# Fitting an antibody to a plant MIP18 family-like protein

The target is a MIP18 family-like domain-containing protein from flowering plants (Mesangiospermae), possibly just one domain of it. The site combines helices and loops, with charged side chains set among hydrophobic ones, and includes the C-terminal tail of the sequence shown.

Target: MYVLVIFDLRSINIVRDIRDPEHPYSLEQLSVLSEESITVDEKLDRILITFTPTIQHCSMATVIGLCLRIKLKDCFPPHFKVDIKVAPGSHADEEAVNKQLNDKERIVAAMENPNLRQLVDECLYSSEL

The binder is an antibody Fv, made of a heavy and a light variable domain.

Starting design: VH: QVQLKQSDAELVKPGASVKISCKASGYTFTSSFSHWVKQKPEQGLDWIGYIYTSYGSTKYNEKFKDKVTLTADKSSSTASMHLNSLTSEDSAVYFCKRRGESGPYWGQGTTLTVSS VL: DILMTQSHKFMSTSVGDRVSITCKASQDIGSNLAWYQQKPGRSPKVLIYSASTRQTGVPDRFTGSGSGTDFTLTISNVQSEDLTDYFCQQYFSPPLTFGVGTKLELK

Predicted starting complex, target first:
């Protein structure tokens, strides 16, 4: 059903071109993402993606996390579990941010917020040409 | 093969309406955004807008906001553009575009001719 | 709206030459710029996106450079099939806008 790059260690290609919510550059151009940022575990049907905010108090970490989740969910089979984290030591509120990024109820609520959704859409369509 | 297949060329009278369709087939696209572009000879390209096919949200170029309505049917993998109140200024080639795994895919274009 | 200016509508060159096509944005768009090639009667084809990233399958002779407001598409070792239309597009902010294009012609 899905045409996926399940065995392709270059799964970063799905997300590298997402625009940063605060800068007119892609996540990869700002070193928020690199090839080491994404891990696909085919045996467990899991994806881990770890990103590095541009500053330790980045208020847009949730927006970045939503963009990543939407793109990965569009490209992988629906049964894959997607875990999203900030890189260790890269955010002052690391534990709280990581919990927020993976809390399904908070994700649904965020996607229902029209202002947050507009910001997410602006980051995503920039990777679409 | 991944394809965007657009509906056939149209010859219509001023004041009429037309629907141009764009059906995706083949592999799953890596994006839910469907974009539309207008091209007139010697006038270049105009971006019309997009529809996010998973949720139906739209963004229009203000230039086309009163002319165009974008829709999508997820079950048939078809995006459609409805143009109303046609004039000779609407005569152009219209393209749909979506991003796939190997980059952007463009439909073949649909030529619209509005003539008395 | 962000205006995309290509200063030369026509450029003359010879096969084997190097040519550079320029594009200027009316405001800072970072790297949110694509270069397209379009042959008569055909759909546009993306050559470069993110200002400098070559699309898969595009020959090495096409390179993109620049950021912010000033961008360049360089074609080294021009081939006869390269003698066609090229235009830039910003995708930083809606409405997405295109340059009017530069037609590359045989000298």
């Amino acid at each position: 059903m899905y045409v996926l790059v399940i065995f392709d260690l270059r799964s970063i290609n799905i997300v590298r071109d997402i625009r940063d919510p605060e800068h007119p550059y892609s996540l990869e151009q700002l070193s928020v993402l690199s090839e080491e940022s994404i891990t696909v575990d085919e045996k467990l049907d899991r994806i881990l993606i770890t990103f590095t905010p541009t500053i330790q108090h980045c208020s847009m970490a949730t927006v970045i996390g939503l963009c990543l989740r939407i793109k990965l969910k569009d490209c992988f089979p629906p049964h894959f579990k997607v875990d999203i984290k900030v890189a260790p030591g890269s955010h002052a509120d690391e534990e709280a941010v990581n919990k927020q990024l993976n809390d399904k109820e908070r994700i649904v609520a965020a996607m229902e917020n029209p202002n947050l959704r507009q910001l997410v859409d602006e980051c995503l369509y920039s990777s679409e040409l | 093969q991944v394809q965007l297949k657009q509906s056939d060329a149209e010859l219509v009278k001023p004041g009429a309406s037309v629907k141009i369709s764009c059906k995706a087939s083949g592999y799953t696209f890596t994006s839910s955004f469907s974009h539309w572009v207008k091209q007139k000879p010697e006038q270049g390209l105009d971006w019309i807008g997009y529809i996010y096919t998973s949720y139906g949200s739209t963004k229009y170029n203000e230039k086309f906001k009163d002319k165009v309505t974008l829709t999508a049917d997820k079950s048939s993998s078809t995006a459609s553009m409805h143009l109303n109140s046609l004039t000779s200024e609407d005569s152009a080639v219209y393209f749909c575009k979506r991003r796939g795994e190997s980059g952007p895919y463009w439909g073949q274009g649909t030529t619209l001719t509005v003539s008395s | 709206d962000i205006l995309m200016t290509q200063s030369h509508k026509f450029m003359s060159t010879s096969v084997g030459d190097r040519v550079s096509i320029t594009c200027k944005a009316s405001q800072d768009i970072g790297s949110n710029l694509a270069w397209y090639q379009q042959k008569p009667g055909r759909s546009p084809k993306v050559l470069i996106y993110s200002a400098s990233t070559r699309q898969t399958g595009v020959p090495d002779r096409f390179t993109g450079s620049g950021s912010g407001t000033d961008f360049t598409l360089t074609i080294s070792n021009v081939q006869s099939e390269d003698l066609t239309d090229y235009f830039c597009q910003q995708y930083f902010s809606p409405p997405l806008t295109f340059g009017v294009g530069t037609k590359l012609e045989l000298k």

All structures and binding changes here are computational predictions, not laboratory observations. A script chooses the mutations and applies each set to the parent sequence, the best design so far. Residues marked heavy or light belong to the antibody, and all others to the target. Numbering is sequential along each chain.

## The heavy CDR-H3 loop and the rim

When heavy p.Ser102Tyr is introduced into the starting design, predicted binding improves. The serine in CDR-H3 has no steady contact, while the longer tyrosine just reaches target Val5. Elsewhere, heavy Tyr55 gains packing against Ile70, so the benefit may be partly indirect. This design becomes the parent sequence.

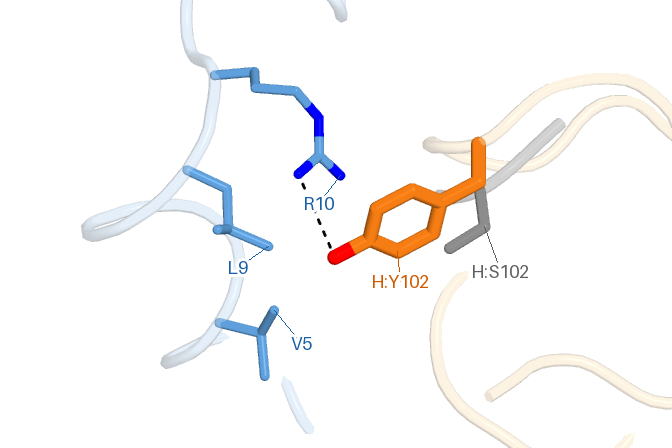
Heavy p.Ser102Tyr with target Val5, Leu9 and Arg10, showing the old side chain in gray, the new one in orange and target residues in blue. These views use one predicted model apiece and draw its polar contacts as dashes; the description keeps to bonds found in a majority of the models.

The predicted effect of heavy p.Ser57Thr + heavy p.Tyr102Asn + light p.Ser50Arg on binding is strongly detrimental. In the parent, heavy Ser57 hydrogen-bonds to Asp121, heavy Tyr102 brushes Val5 and light Ser50 grazes Gln29. The variant has no reliable placement on the target, and the loss cannot be assigned to one mutation. The parent stays.

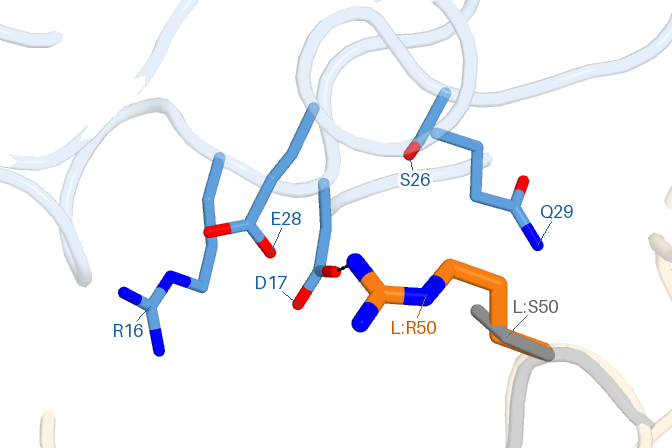
Light p.Ser50Arg with target Arg16, Asp17, Glu28 and Gln29.

## The heavy CDR-H2 and CDR-H1 loops

Modeled next is heavy p.Tyr55Leu, and it appears to impair binding. This CDR-H2 tyrosine lies against Ile70, Met111 and Arg117. Leucine remains hydrophobic but lacks the broad ring, which may be needed to span that patch. No dependable pose emerges, and tyrosine is kept.

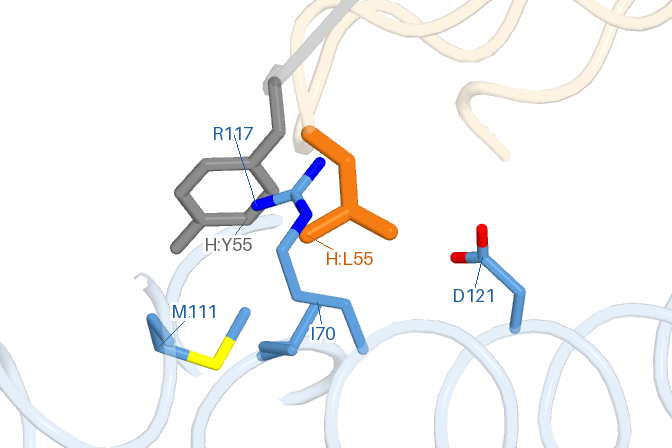
Heavy p.Tyr55Leu with target Ile70, Met111, Arg117 and Asp121.

Once heavy p.Phe29Ser + heavy p.Tyr102Ser + light p.Gln55Tyr is in place, the antibody is predicted to bind much more loosely. The design undoes the earlier gain at heavy position 102, but neither heavy Phe29 nor light Gln55 has a steady target contact to lose. With the new pose uncertain, contacts do not explain so large a drop. None of the mutations is retained.

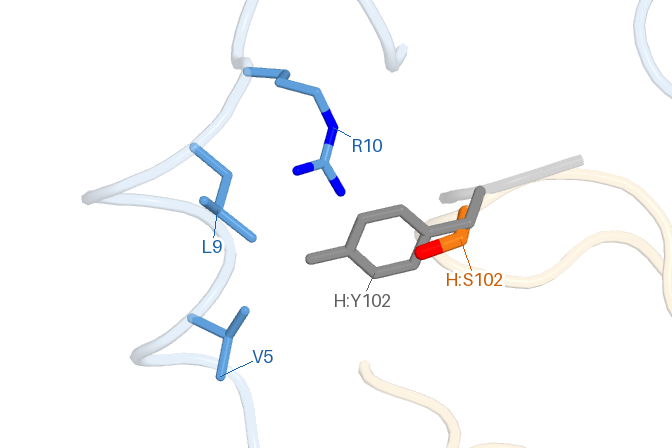
Heavy p.Tyr102Ser laid onto the parent's pose, with target Val5, Leu9 and Arg10.

When heavy p.Tyr55Val + heavy p.Lys97Asn + light p.Ala34Tyr enters the parent sequence, computed binding weakens sharply. Besides the CDR-H2 ring, this removes a lysine that hydrogen-bonds to the backbone of Glu128 and Leu129. It also adds bulk where light Ala34 already grazes Leu129. Any of these could explain why no convincing complex forms, and the design is dropped.

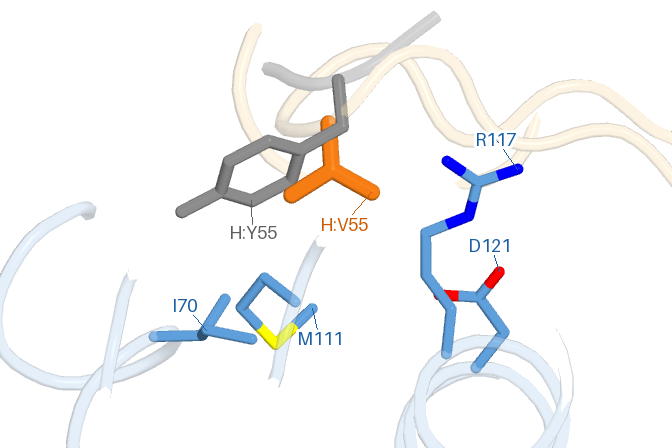
Heavy p.Tyr55Val with target Ile70, Met111, Arg117 and Asp121.

The effect of heavy p.Ser54Thr on binding is predicted to be detrimental. The serine makes only glancing contact with Asp74. Threonine keeps the hydroxyl and adds a methyl group that might crowd the loop, though there is no trustworthy pose to confirm this. Serine stays.

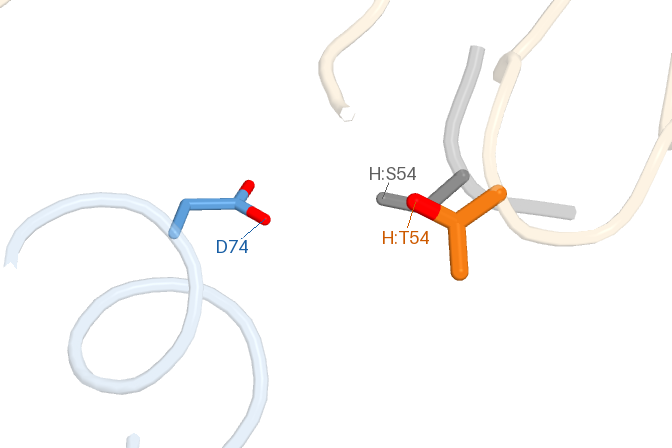
Heavy p.Ser54Thr with target Asp74.

Here the modeled mutation is heavy p.Phe33Arg, and it appears to impair binding severely. This CDR-H1 phenylalanine nestles among Asp121, Leu124, Tyr125 and Glu128. Two nearby acids might seem inviting for arginine, yet the variant cannot be placed with confidence and is discarded. Ring packing against the leucine and tyrosine probably matters more than charge pairing.

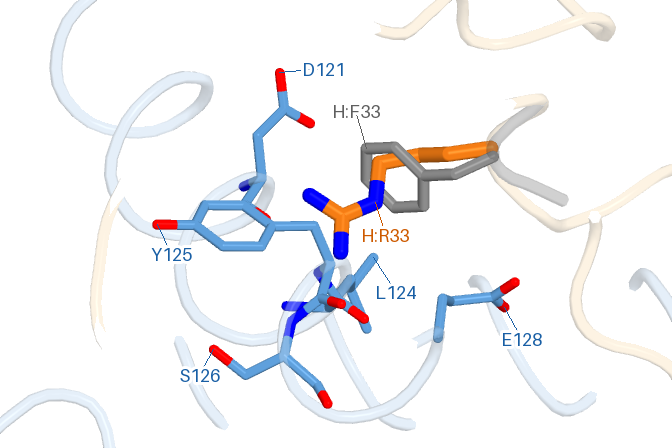
Heavy p.Phe33Arg laid onto the parent's pose, with target Asp121, Leu124, Tyr125 and Glu128.

## The light CDR-L1 edge and the aromatic contacts

Once light p.Gly30Val is made, the antibody is expected to bind more loosely. Glycine only skims Pro24 and Tyr25, whereas valine packs against Pro24. However, light Ser31 loses its hydrogen bonds to the Pro24 backbone and Gln29, and light Asn32 loses its own to Pro24. Heavy Arg99 also ends up near Lys71, another positive charge. The extra packing seems a poor trade, and glycine remains.

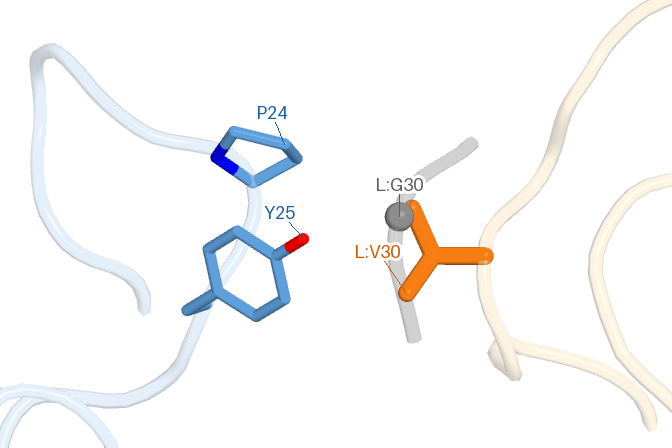
Light p.Gly30Val with target Pro24 and Tyr25.

When heavy p.Ser32Arg + heavy p.Tyr52Phe + light p.Ile29Met is introduced, predicted binding is greatly weakened. Heavy Tyr52 rests on Ile70 and hydrogen-bonds to Asp74, and phenylalanine has no hydroxyl to offer that acid. Heavy Ser32 lightly touches Asp74 and Glu128, as light Ile29 does Pro24. The lost hydroxyl is one possible cause, but the pose is unresolved and the mutations come together. The parent is unchanged.

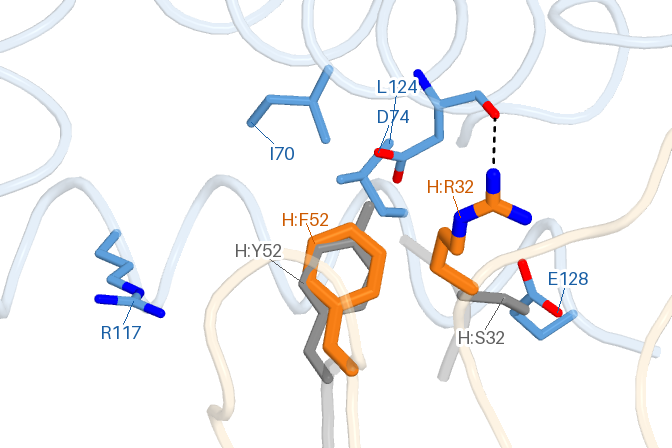
Heavy p.Tyr52Phe + heavy p.Ser32Arg with target Ile70, Asp74 and Glu128.

The computed effect of heavy p.Tyr27Leu + heavy p.Ser32Lys + light p.Phe92Ile on binding is unfavorable. Heavy Leu27 gives up the tyrosine's packing on Tyr2 and Ile6, while heavy Lys32 now leans on Asp74. Light Ile92 preserves both the packing on Arg19 and Pro24 and the backbone hydrogen bonds to Arg19 and Tyr125. Light Ser31 loses its backbone bond to Pro24. The losses apparently outweigh the gain, and the design is set aside.

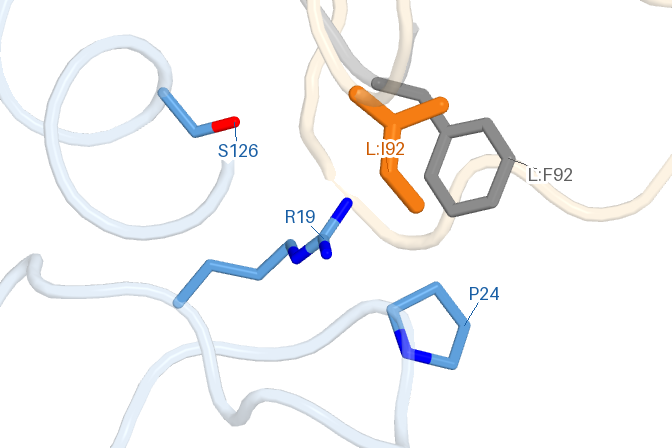
Light p.Phe92Ile with target Arg19, Pro24 and Ser126.

This time the model contains heavy p.Phe33Leu + light p.Asn32Arg + light p.Tyr49Gly, and predicted binding suffers badly. The design removes the ring beside Leu124 and Tyr125, the asparagine bonded to the Pro24 backbone, and a framework tyrosine that brushes Asp17 and Leu129. It yields no credible pose and is not kept. The three effects cannot be separated.

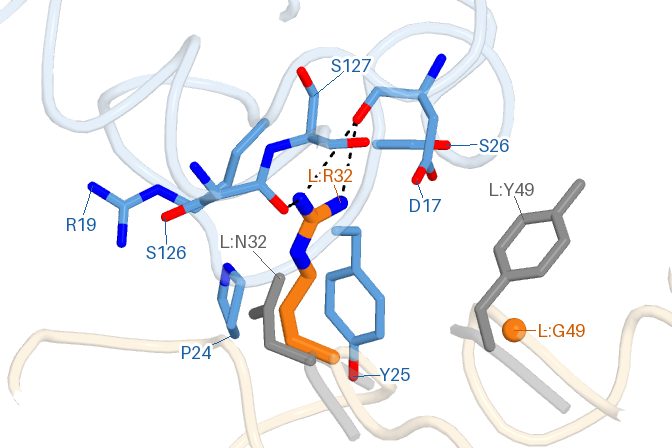
Light p.Asn32Arg + light p.Tyr49Gly with target Asp17, Arg19, Pro24 and Tyr25.

Once heavy p.Tyr55Ala is in place, the antibody is predicted to bind far more loosely, with no settled pose. A methyl group is unlikely to cover Ile70, Met111 and Arg117 as tyrosine does. Alanine costs more than leucine here, which suggests that side-chain size matters. Tyrosine again stays.

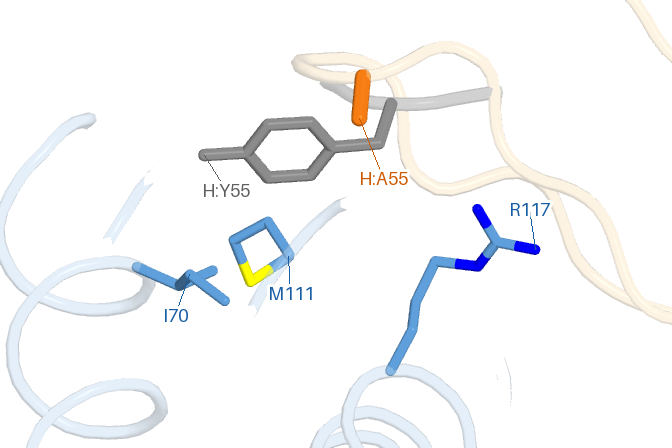
Heavy p.Tyr55Ala with target Ile70, Met111 and Arg117.

## Around target Tyr125 and the tail

When heavy p.Tyr27Phe + heavy p.Tyr50Leu + light p.Leu96Met is introduced, predicted binding improves greatly. Heavy Leu50 and light Met96 pack against Tyr125, as their predecessors do, while heavy Phe27 lets go of Tyr2 and Ile6.

The pose also shifts. Heavy Phe29 now meets Ile14, heavy Lys59 joins the packing on Tyr125, and heavy Lys74 in the framework forms a salt bridge with target Asp74. Backbone hydrogen bonds from light Ser31 to Pro24 and light Tyr91 to Ser126 are lost. A smaller leucine and a flexible methionine may let Tyr125 settle differently, but no single mutation can take the credit. All three enter the parent sequence.

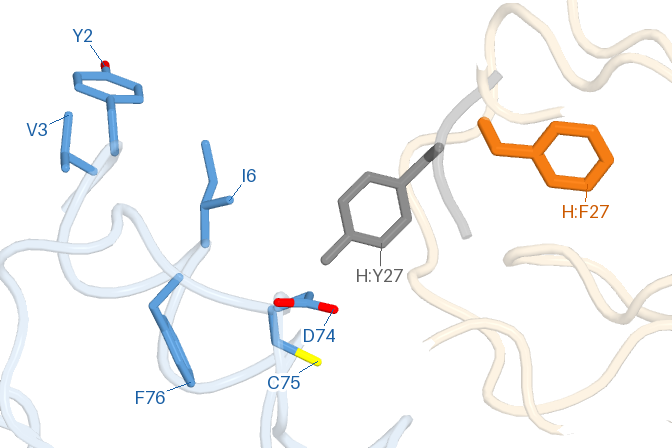
Heavy p.Tyr27Phe with target Tyr2, Ile6, Asp74 and Cys75.

The predicted effect of heavy p.Ser32Gly + heavy p.Tyr55Leu + light p.Gly30Val on binding is detrimental. In the new parent, heavy Ser32 hydrogen-bonds to Glu128 through both backbone and side chain, and glycine keeps neither bond. Heavy Leu55 holds Ile70 but loses the tyrosine's contact with Lys73, and heavy Arg99 releases the Ser127 backbone. New packing by light Val30 on Pro24 and Tyr25, and by heavy Phe29 on Cys75, apparently cannot compensate. The parent stands.

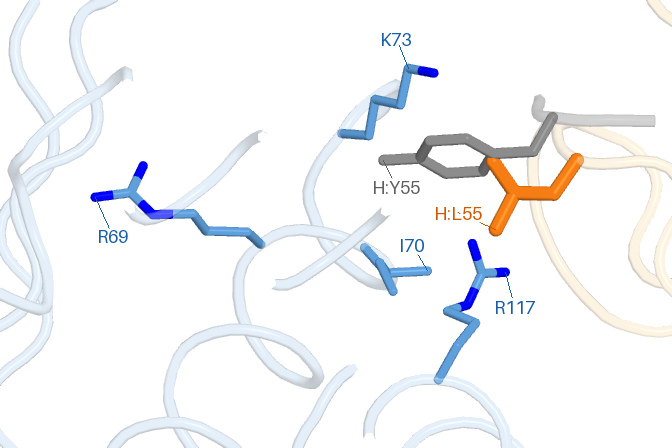
Heavy p.Tyr55Leu with target Arg69, Ile70, Lys73 and Arg117.

What is modeled in this case is heavy p.Phe33Thr + heavy p.Tyr52Trp + heavy p.Ser57Asp, and it appears to impair binding. Heavy Thr33 adds a hydrogen bond to Glu128 but abandons Leu124 and Tyr125. Heavy Trp52 trades Ile70 packing and an Asp121 hydrogen bond for contact with Leu124. Heavy Asp57 just reaches Arg117, where serine has no steady partner.

Some contacts appear elsewhere, including a bond from heavy Lys97 to the Glu128 backbone, but heavy Tyr55 leaves Ile70, heavy Lys59 leaves Tyr125 and heavy Arg99 loses its bond to Asn13. Thinner packing around Ile70 and Tyr125 is a plausible cause, and the design is dropped.

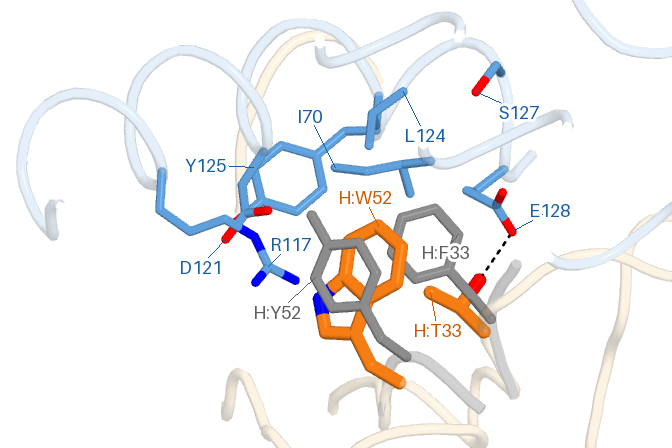
Heavy p.Phe33Thr + heavy p.Tyr52Trp with target Ile70, Asp121, Leu124, Tyr125 and Glu128.

Once heavy p.Phe33Arg is made in this parent sequence, the antibody is predicted to bind much more loosely. The phenylalanine lies against Leu124, Tyr125 and Glu128, and its backbone hydrogen-bonds to Glu128. Arginine again gives no reliable complex, suggesting that a flexible, charged side chain suits this spot in neither pose. Phenylalanine is retained.

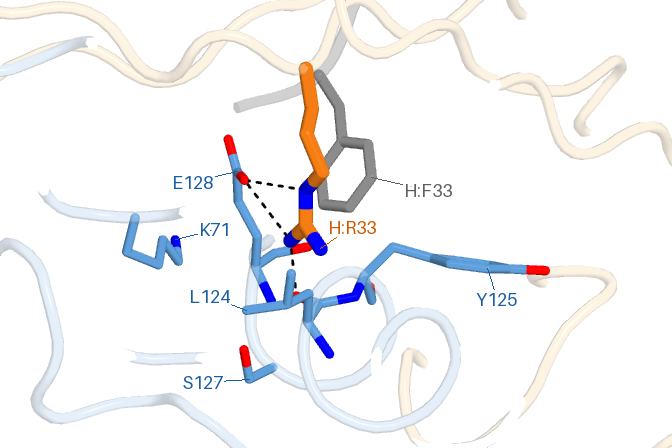
Heavy p.Phe33Arg with target Lys71, Leu124, Tyr125 and Glu128.

When heavy p.Thr30Ile + heavy p.Pro104Glu + light p.Tyr49Phe is introduced, computed binding weakens greatly. Heavy Ile30 loses the threonine's contact with Cys75. Heavy Glu104 still packs on Leu129, though it brings a charge to that hydrophobic residue, and light Phe49 grazes Leu129 as tyrosine does.

New hydrogen bonds link heavy Ser31 to Glu128, and heavy Ser32 and heavy Tyr52 to Asp74. Meanwhile, heavy Phe29 leaves Ile14, heavy Phe33 loses its backbone bond to Glu128, and heavy Arg99 releases Asn13. The lost contacts may be the more valuable ones, and the parent is kept.

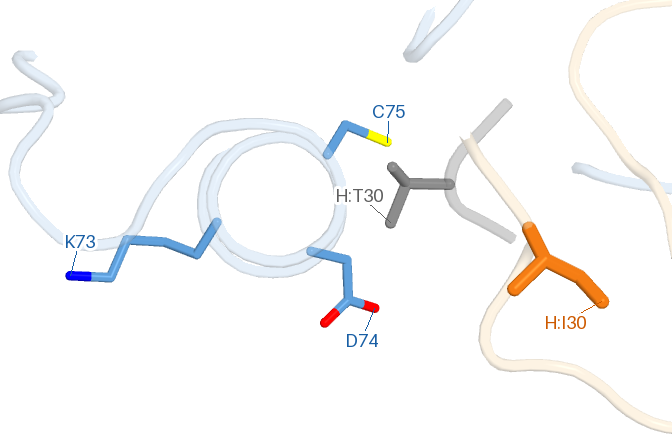
Heavy p.Thr30Ile with target Lys73, Asp74 and Cys75.

## The whole interface

The best design carries heavy p.Tyr27Phe + heavy p.Tyr50Leu + heavy p.Ser102Tyr + light p.Leu96Met. It is predicted to bind far better than the starting design, with moderate confidence in the modeled interface.

Final design: VH: QVQLKQSDAELVKPGASVKISCKASGFTFTSSFSHWVKQKPEQGLDWIGLIYTSYGSTKYNEKFKDKVTLTADKSSSTASMHLNSLTSEDSAVYFCKRRGEYGPYWGQGTTLTVSS VL: DILMTQSHKFMSTSVGDRVSITCKASQDIGSNLAWYQQKPGRSPKVLIYSASTRQTGVPDRFTGSGSGTDFTLTISNVQSEDLTDYFCQQYFSPPMTFGVGTKLELK

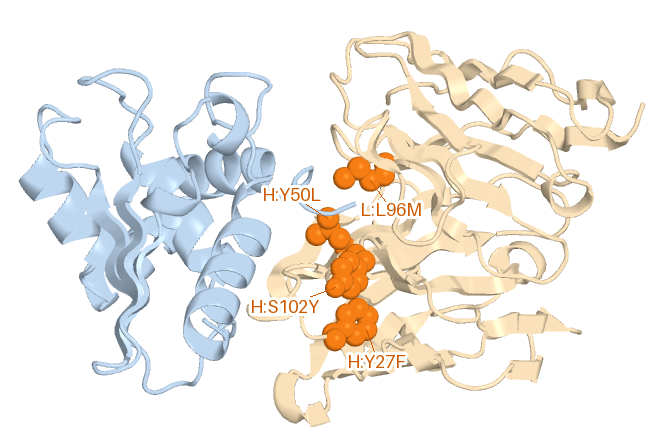
The final complex, with the target in pale blue, the binder in pale orange and side chains that differ from the start as orange spheres.

The predictions favor a binder that surrounds Tyr125 with nonpolar surface: an aromatic ring at heavy Phe33, supported by heavy Leu50, light Pro94, light Met96 and the long side chain of heavy Lys59. They also favor tyrosines at heavy positions 52 and 55 against Ile70, with heavy Phe29 covering Ile14.

Polar partners complete the modeled fit. Heavy Ser32, heavy His35, heavy Lys97 and heavy Arg99 hydrogen-bond to the tail from Ser127 to Leu129, while heavy Pro104, light Ala34 and light Tyr91 pack around Leu129. Positive side chains meet the target's acids, heavy Arg99 at Asp17 and heavy Lys74 at Asp74. Many of these roles rest on the structure alone, without a single mutation to test them.

The predictions argue most clearly against arginine at heavy position 33 and smaller side chains at heavy position 55. In the earlier pose, they also disfavor threonine at heavy position 54 and valine at light position 30. More generally, they favor preserving the packing around Ile70 and Tyr125, and the hydrogen bonds to the tail, over adding an isolated contact at their expense.